# Designing a minibinder for a Flavobacterium DUF3598 protein

The target was a DUF3598 domain-containing protein from Flavobacterium.

Target sequence: MLGNWKGYYRFDNERIQKVIGYNETEFEIVIDKFDGKEFFGKVNDDEKTGGMKDTGEIIGRLENNEVYFKKIMPRNCSIALNGERVYSEKKHPTLYYSGRLSDEGKKIEGKWRFKRQLGFIFYIIPIIYNPGNGTWRMELK

Starting minibinder: GFSDEEVEEKAWAILKAAEKKARAEGDMPDFEFLMKALEVIKDRVREAGTDEEVEQFAKDLLQ

In silico complex, binder last:
Amino acid sequence: MLGNWKGYYRFDNERIQKVIGYNETEFEIVIDKFDGKEFFGKVNDDEKTGGMKDTGEIIGRLENNEVYFKKIMPRNCSIALNGERVYSEKKHPTLYYSGRLSDEGKKIEGKWRFKRQLGFIFYIIPIIYNPGNGTWRMELK
Amino acid sequence: GFSDEEVEEKAWAILKAAEKKARAEGDMPDFEFLMKALEVIKDRVREAGTDEEVEQFAKDLLQ
């Protein structure tokens, strides 16, 4: 797990991916701690491909070639109807990534998601919705 | 009543105004939440069936 990883993610929902205006969002993850089971690092999206501005934290585990990690961003960020990212000082919901290690430990691919959220349309109509989910992959540099 | 294309156009215009208002009030609606709201707005536009009723619905919503 240690090292520099170059990755790509996208939303399953083609409508949101289309308003972002790119096929995939690029990111880099640097894993600087790995004890054979748990790993830690930092993530930076590429703003030029529709990613978030802030540096996030990576906290994860590797078990039987299965990779699981949380991506923790310092500020809340939502995607506007026009595709722009809008920020607030509130905490961002945690992003959950899962995937499978392959190519002699040099590639990982899988799925990412938020947990479902409760919301109220017009302050009256309760809904349970998924803020986002999609696919991702990354390769060791 | 309205055609499907008219419903879509009217509902989308209302949704854009609602997003703008929500942000001005400090809210951060998710894109997926807004898509759910769009479907609710479409249903209301279909039920209204006239420009006057749609305009009144929009005014009430954006108050």

Every structure described here, and every gain, loss or tie in binding, was a computational estimate rather than a measurement.

1. L38E changed a leucine in the binder's second helix that only grazed the target's Arg15. Binding-wise, the variant was predicted to be essentially unchanged. Glu38 formed a salt bridge with Arg15, but such pairs often gain little because both charges must give up some water. The starting sequence remained the working design.

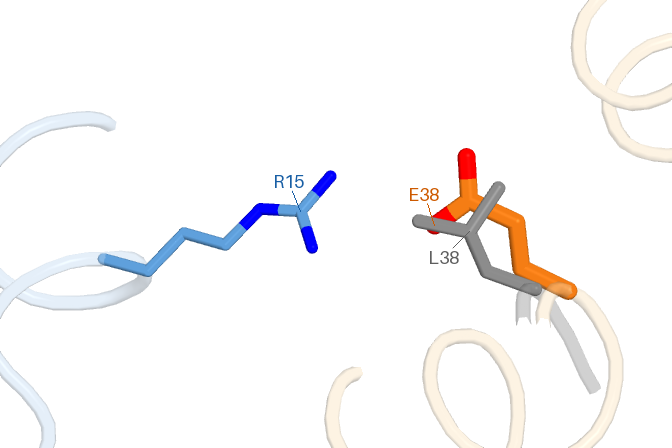
L38E beside the target's Arg15, with the old side chain gray, the new one orange and target residues blue, as in all the close-ups. Only one of the repeated predictions is pictured each time, with dashes for its possible hydrogen bonds; only those that persist from model to model count as bonds in the text.

2. M28F replaced a binder loop methionine lying against the target's Cys77, Val86, Tyr87 and Ser88. This seemed to help binding in the model, and the variant became the working design. Phe28 kept Val86 and Ser88 and made a backbone hydrogen bond to the target's Ser78, while the binder's Phe31 gained a backbone-to-backbone bond with the target's Ile79. Although a few contacts disappeared elsewhere, the rigid ring may have settled the loop against this strand.

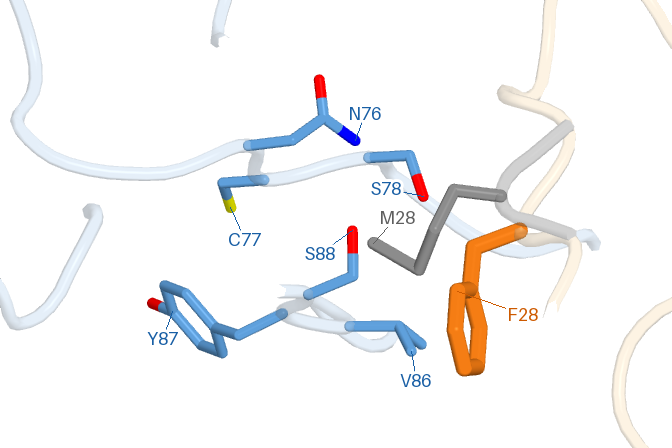
M28F among the target's Cys77, Ser78, Val86, Tyr87 and Ser88.

3. L15F enlarged a first-helix residue that rested on the target's Leu81. Under this change, predicted affinity fell sharply, and the change was dropped. The binder could no longer be placed reliably, leaving no contacts to interpret. Perhaps the ring was too bulky for the space beside Leu81.

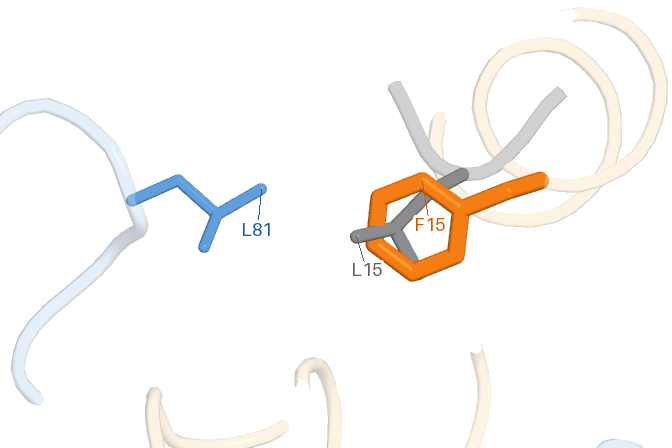
L15F next to the target's Leu81.

4. L34F made the same swap in the second helix, at another leucine touching the target's Leu81. It weakened predicted binding and was not kept. Phe34 still reached Leu81, so the contacts did not explain the loss, though a flat ring may have fitted less comfortably than leucine.

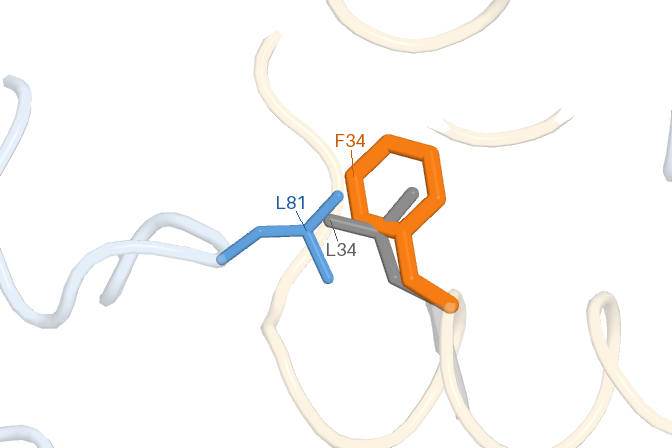
L34F next to the target's Leu81.

5. P29S altered a binder loop proline that merely brushed the target's Ser78 and Ile79. Of the working design and this variant, the better predicted binder was the working design, by a wide margin. The variant had no dependable bound arrangement. Proline restricts the backbone, and here it may have held the neighboring Phe28 and Phe31 in position for their hydrogen bonds.

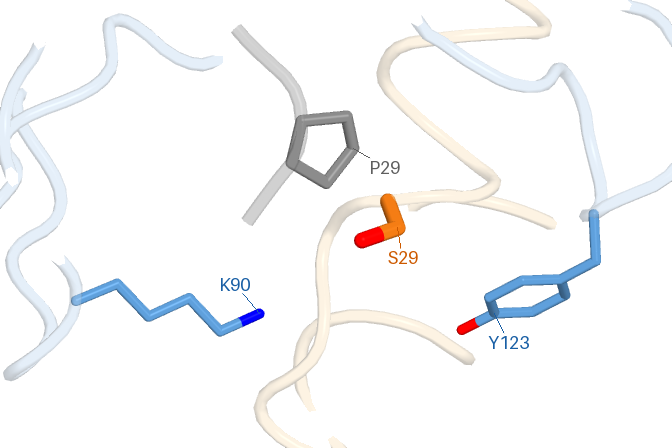
P29S overlaid on the working design's pose, with the target's Lys90 and Tyr123.

6. L15P returned to the first-helix leucine that touched the target's Leu81. The computed call was that binding went far down, so Leu15 stayed. Again, no trustworthy complex emerged. Proline lacks the backbone hydrogen that a helix needs, so it probably disturbed the helix as well as removing the leucine's contact.

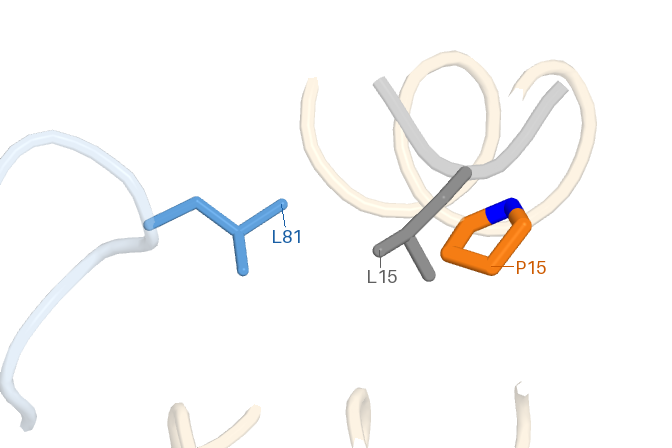
L15P beside the target's Leu81.

7. D30M/L61W changed two binder residues: Asp30 in the loop, which touched the target's Ser78 and hydrogen-bonded to Tyr129, and Leu61 in the third helix, which met the target's Phe122. Binding-wise, the modelled variant was about level, and neither change was adopted. Met30 traded the aspartate's partners for Pro93 and Pro131, while Trp61 stayed on Phe122. The binder's Glu32 also picked up the target's Tyr129 but lost its bond to Asn13. New nonpolar contacts may simply have offset lost polar ones.

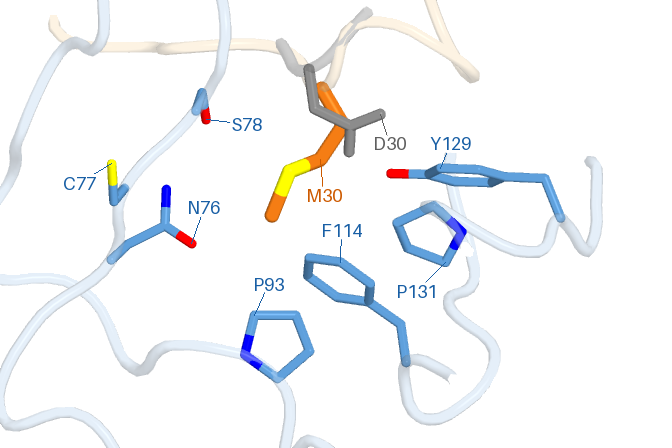
D30M with the target's Ser78, Pro93, Tyr129 and Pro131.

8. E19S/K36V shortened two binder side chains. Glu19, in the first helix, touched the target's Leu81 and hydrogen-bonded to its backbone, while Lys36, in the second, lay along the target's Ile127 and Tyr129. The pair seemed to hurt predicted binding badly and was discarded. No convincing bound structure was found. Serine was probably too short for the glutamate's bond, and valine is a poor helix former, but the blame could not be divided.

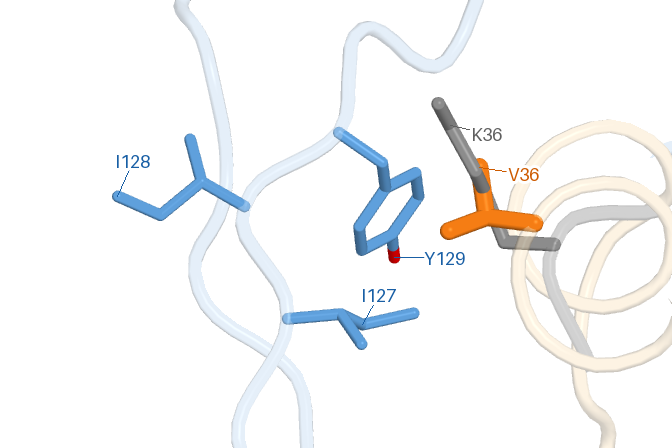
K36V near the target's Ile127, Ile128 and Tyr129.

9. G26K/K36I replaced a binder loop glycine that skimmed the target's Lys90, along with the lysine lying on Ile127 and Tyr129. Under these changes, predicted affinity went up, and both entered the working design. Lys26 found no lasting partner, whereas Ile36 kept the lysine's contacts and added the target's Ile121. The binder's Val40 also regained the target's Phe122. Isoleucine plausibly suited this greasy surface better than a charged residue, though neither change was tested alone.

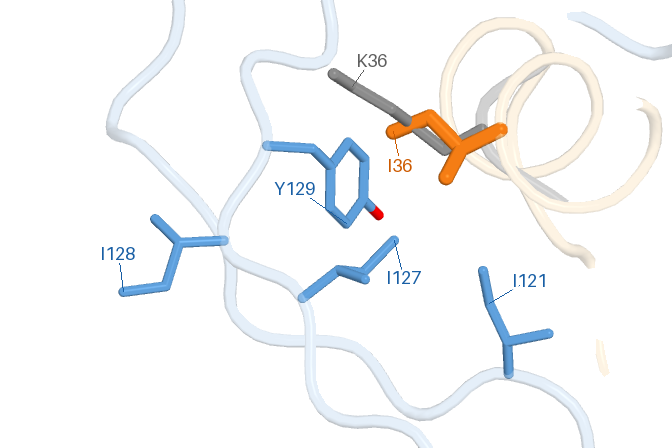
K36I with the target's Ile121, Ile127, Ile128 and Tyr129.

10. F31Y/V40L changed two second-helix residues. Phe31 sat among the target's Arg15, Ile16, Val19, Ile79 and Leu81, and Val40 touched Ile121 and Phe122. The pair had no clear effect on predicted binding and was left out. Both new residues kept the same partners, and the backbone bond to Ile79 survived, suggesting that each site had a little room to spare.

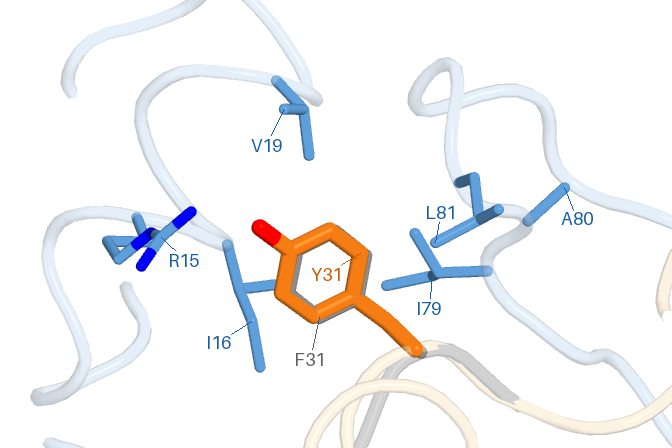
F31Y among the target's Arg15, Ile16, Val19, Ile79 and Leu81.

11. R23Y/F31Y paired the same change to Phe31 with one to the binder's Arg23, a first-helix residue in only glancing contact with the target's Ala80 and Val86. Between this variant and the working design, the prediction preferred neither, so the working design stood. Tyr23 settled against Val86, and the binder's Glu25 gained a hydrogen bond to the target's Tyr123. Tyr31 lost touch with Arg15, however, and small gains and losses may have cancelled.

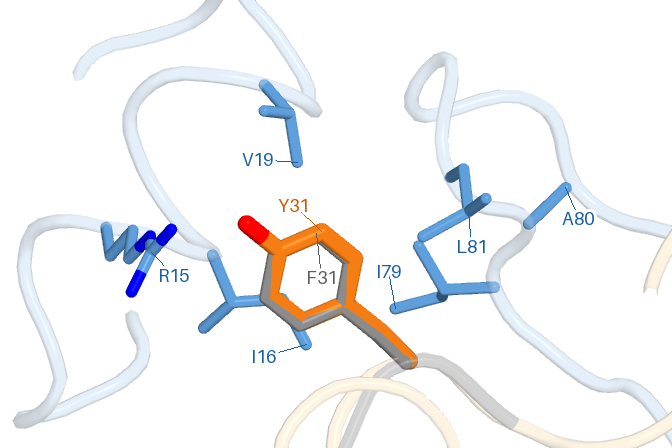
F31Y with the target's Arg15, Ile16, Val19, Ile79, Ala80 and Leu81.

12. I36R/L61F changed the binder's Ile36, which spanned the target's Ile121, Ile127 and Tyr129, and its Leu61, which touched Phe122. The computed call was that binding went down, and the pair was set aside. Arg36 hydrogen-bonded to the backbone of the target's Ile128 and kept Ile127, but let go of Ile121 and Tyr129. Phe61 remained on Phe122. Losing nonpolar coverage at position 36 was a likely cost, although Phe61 could have contributed.

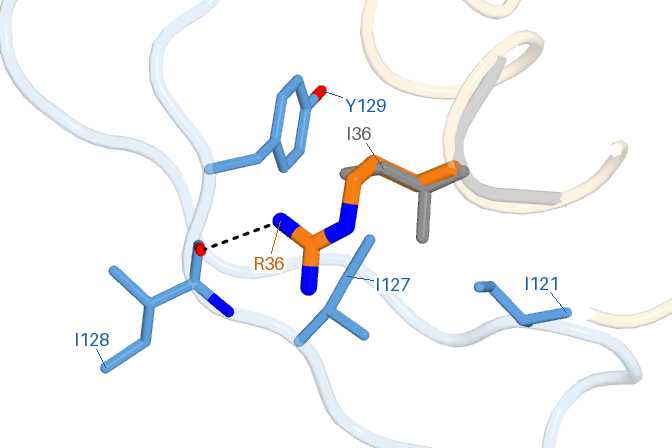
I36R near the target's Ile121, Ile127, Ile128 and Tyr129.

13. R23F/F31W revisited the binder's Arg23, at the fringe of the target's Ala80 and Val86, and Phe31, nestled between the target's helix and Ile79. Binding-wise, the variant was predicted to be much the same, and it was not carried forward. Phe23 engaged both Ala80 and Val86. Trp31 kept the backbone bond but lost the target's Val19, and the binder's Glu32 lost its bond to Asn13. The extra aromatic bulk apparently brought no net benefit.

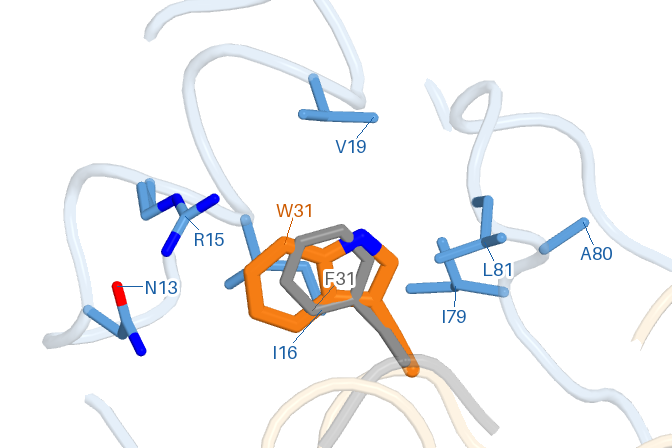
F31W with the target's Asn13, Arg15, Ile16, Val19, Ile79 and Leu81.

14. R23Y/E32S combined tyrosine at the loosely engaged Arg23 with a change to the binder's Glu32, a second-helix residue that hydrogen-bonded to the target's Asn13 and touched Pro131. The pair seemed to help binding in the model and became part of the working design. Tyr23 again met Val86, and the bond from the binder's Glu25 to the target's Tyr123 reappeared. Ser32 gave up Asn13 but stayed against Pro131 and hydrogen-bonded to its backbone. A short side chain may have made its bond at less cost in flexibility. The tie in variant 11 hinted that serine mattered, but no variant isolated it.

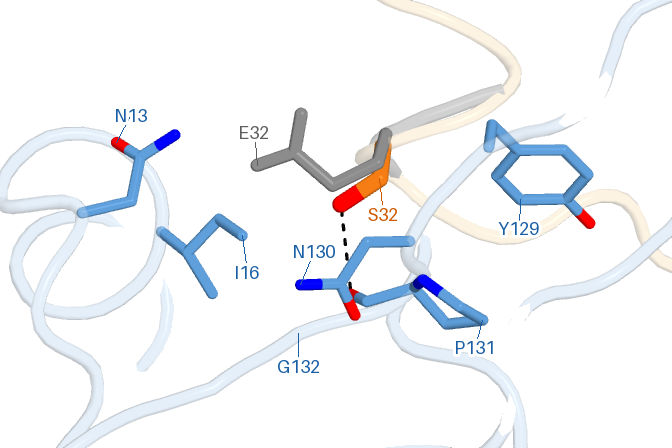
E32S with the target's Asn13, Tyr129, Asn130, Pro131 and Gly132.

15. W12S/F33L shrank two of the binder's aromatics. Trp12, in the first helix, touched the target's Leu81, and Phe33, in the second, covered Gly119, Phe120, Ile121, Ile127 and Tyr129. Under these changes, predicted affinity went down, so both rings were retained. Ser12 made no persistent contact, Leu33 no longer reached Gly119 or Phe120, and the binder's Phe57 slipped off the target's Phe122. Less buried nonpolar surface was the likely cause, at either site or both.

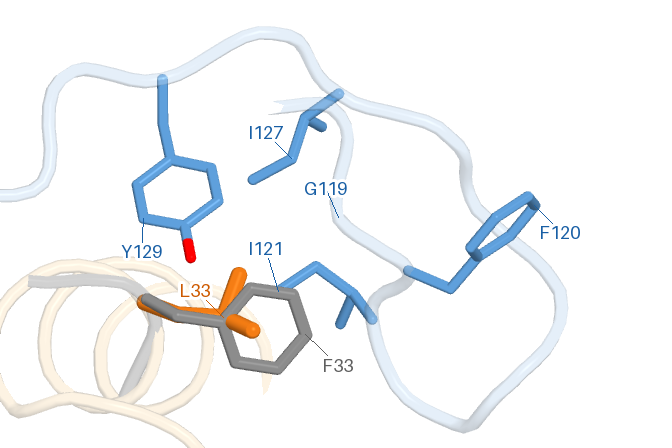
F33L against the target's Gly119, Phe120, Ile121, Ile127 and Tyr129.

16. E19D/F28Y shortened the binder glutamate that bonded to the backbone of the target's Leu81, and added a hydroxyl to Phe28, which touched Val86 and Ser88 and bonded to Ser78. The pair weakened predicted binding and was not kept. Tyr28 preserved the phenylalanine's contacts, but Asp19 touched Leu81 without the hydrogen bond. The binder's Leu15 also lost Leu81, and Ile36 lost Ile121. As with serine in variant 8, position 19 may have lacked reach, though both tests included a second change.

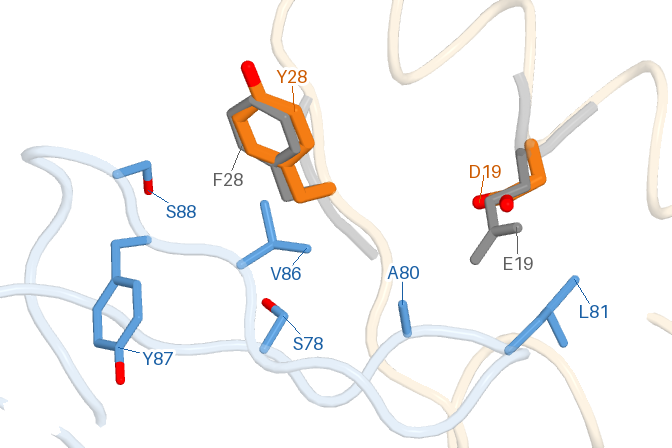
E19D/F28Y with the target's Ser78, Ala80, Leu81, Val86, Tyr87 and Ser88.

The best design overall was variant 14, carrying R23Y/G26K/M28F/E32S/K36I. It was predicted to bind far better than the starting design, with a confidently modelled interface.

Final sequence: GFSDEEVEEKAWAILKAAEKKAYAEKDFPDFSFLMIALEVIKDRVREAGTDEEVEQFAKDLLQ

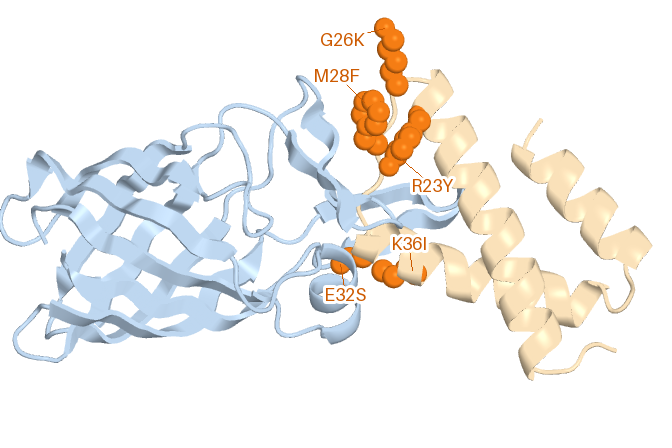
The final complex, with the target pale blue, the binder pale orange and the side chains that differ from the start as orange spheres.

For this target, the predictions favored a binder that covered two largely nonpolar patches. At the first, the binder's Trp12, Leu15 and Leu34 gathered around the target's Leu81, with Glu19 long enough to bond to its backbone. Next door, the binder's Phe28 and Phe31 made backbone bonds to the target's Ser78 and Ile79, with Pro29 probably shaping the loop between them. Position 31 accommodated each aromatic tried, and the binder's Tyr23 added contact with the target's Val86.

At the second patch, the favored arrangement put the binder's Phe33 and Ile36 across the target's Ile121, Ile127 and Tyr129, with nonpolar residues at binder positions 40, 41, 57 and 61 around the target's Phe122. A small polar serine at position 32 suited the backbone of the target's Pro131.

The predictions argued against phenylalanine at binder positions 15 and 34, proline at 15, and giving up Pro29. Less certainly, since these changes came in pairs, they discouraged shortening Glu19, shrinking Trp12 or Phe33, and putting arginine or valine at 36. An added salt bridge to the target's Arg15 earned nothing on its own.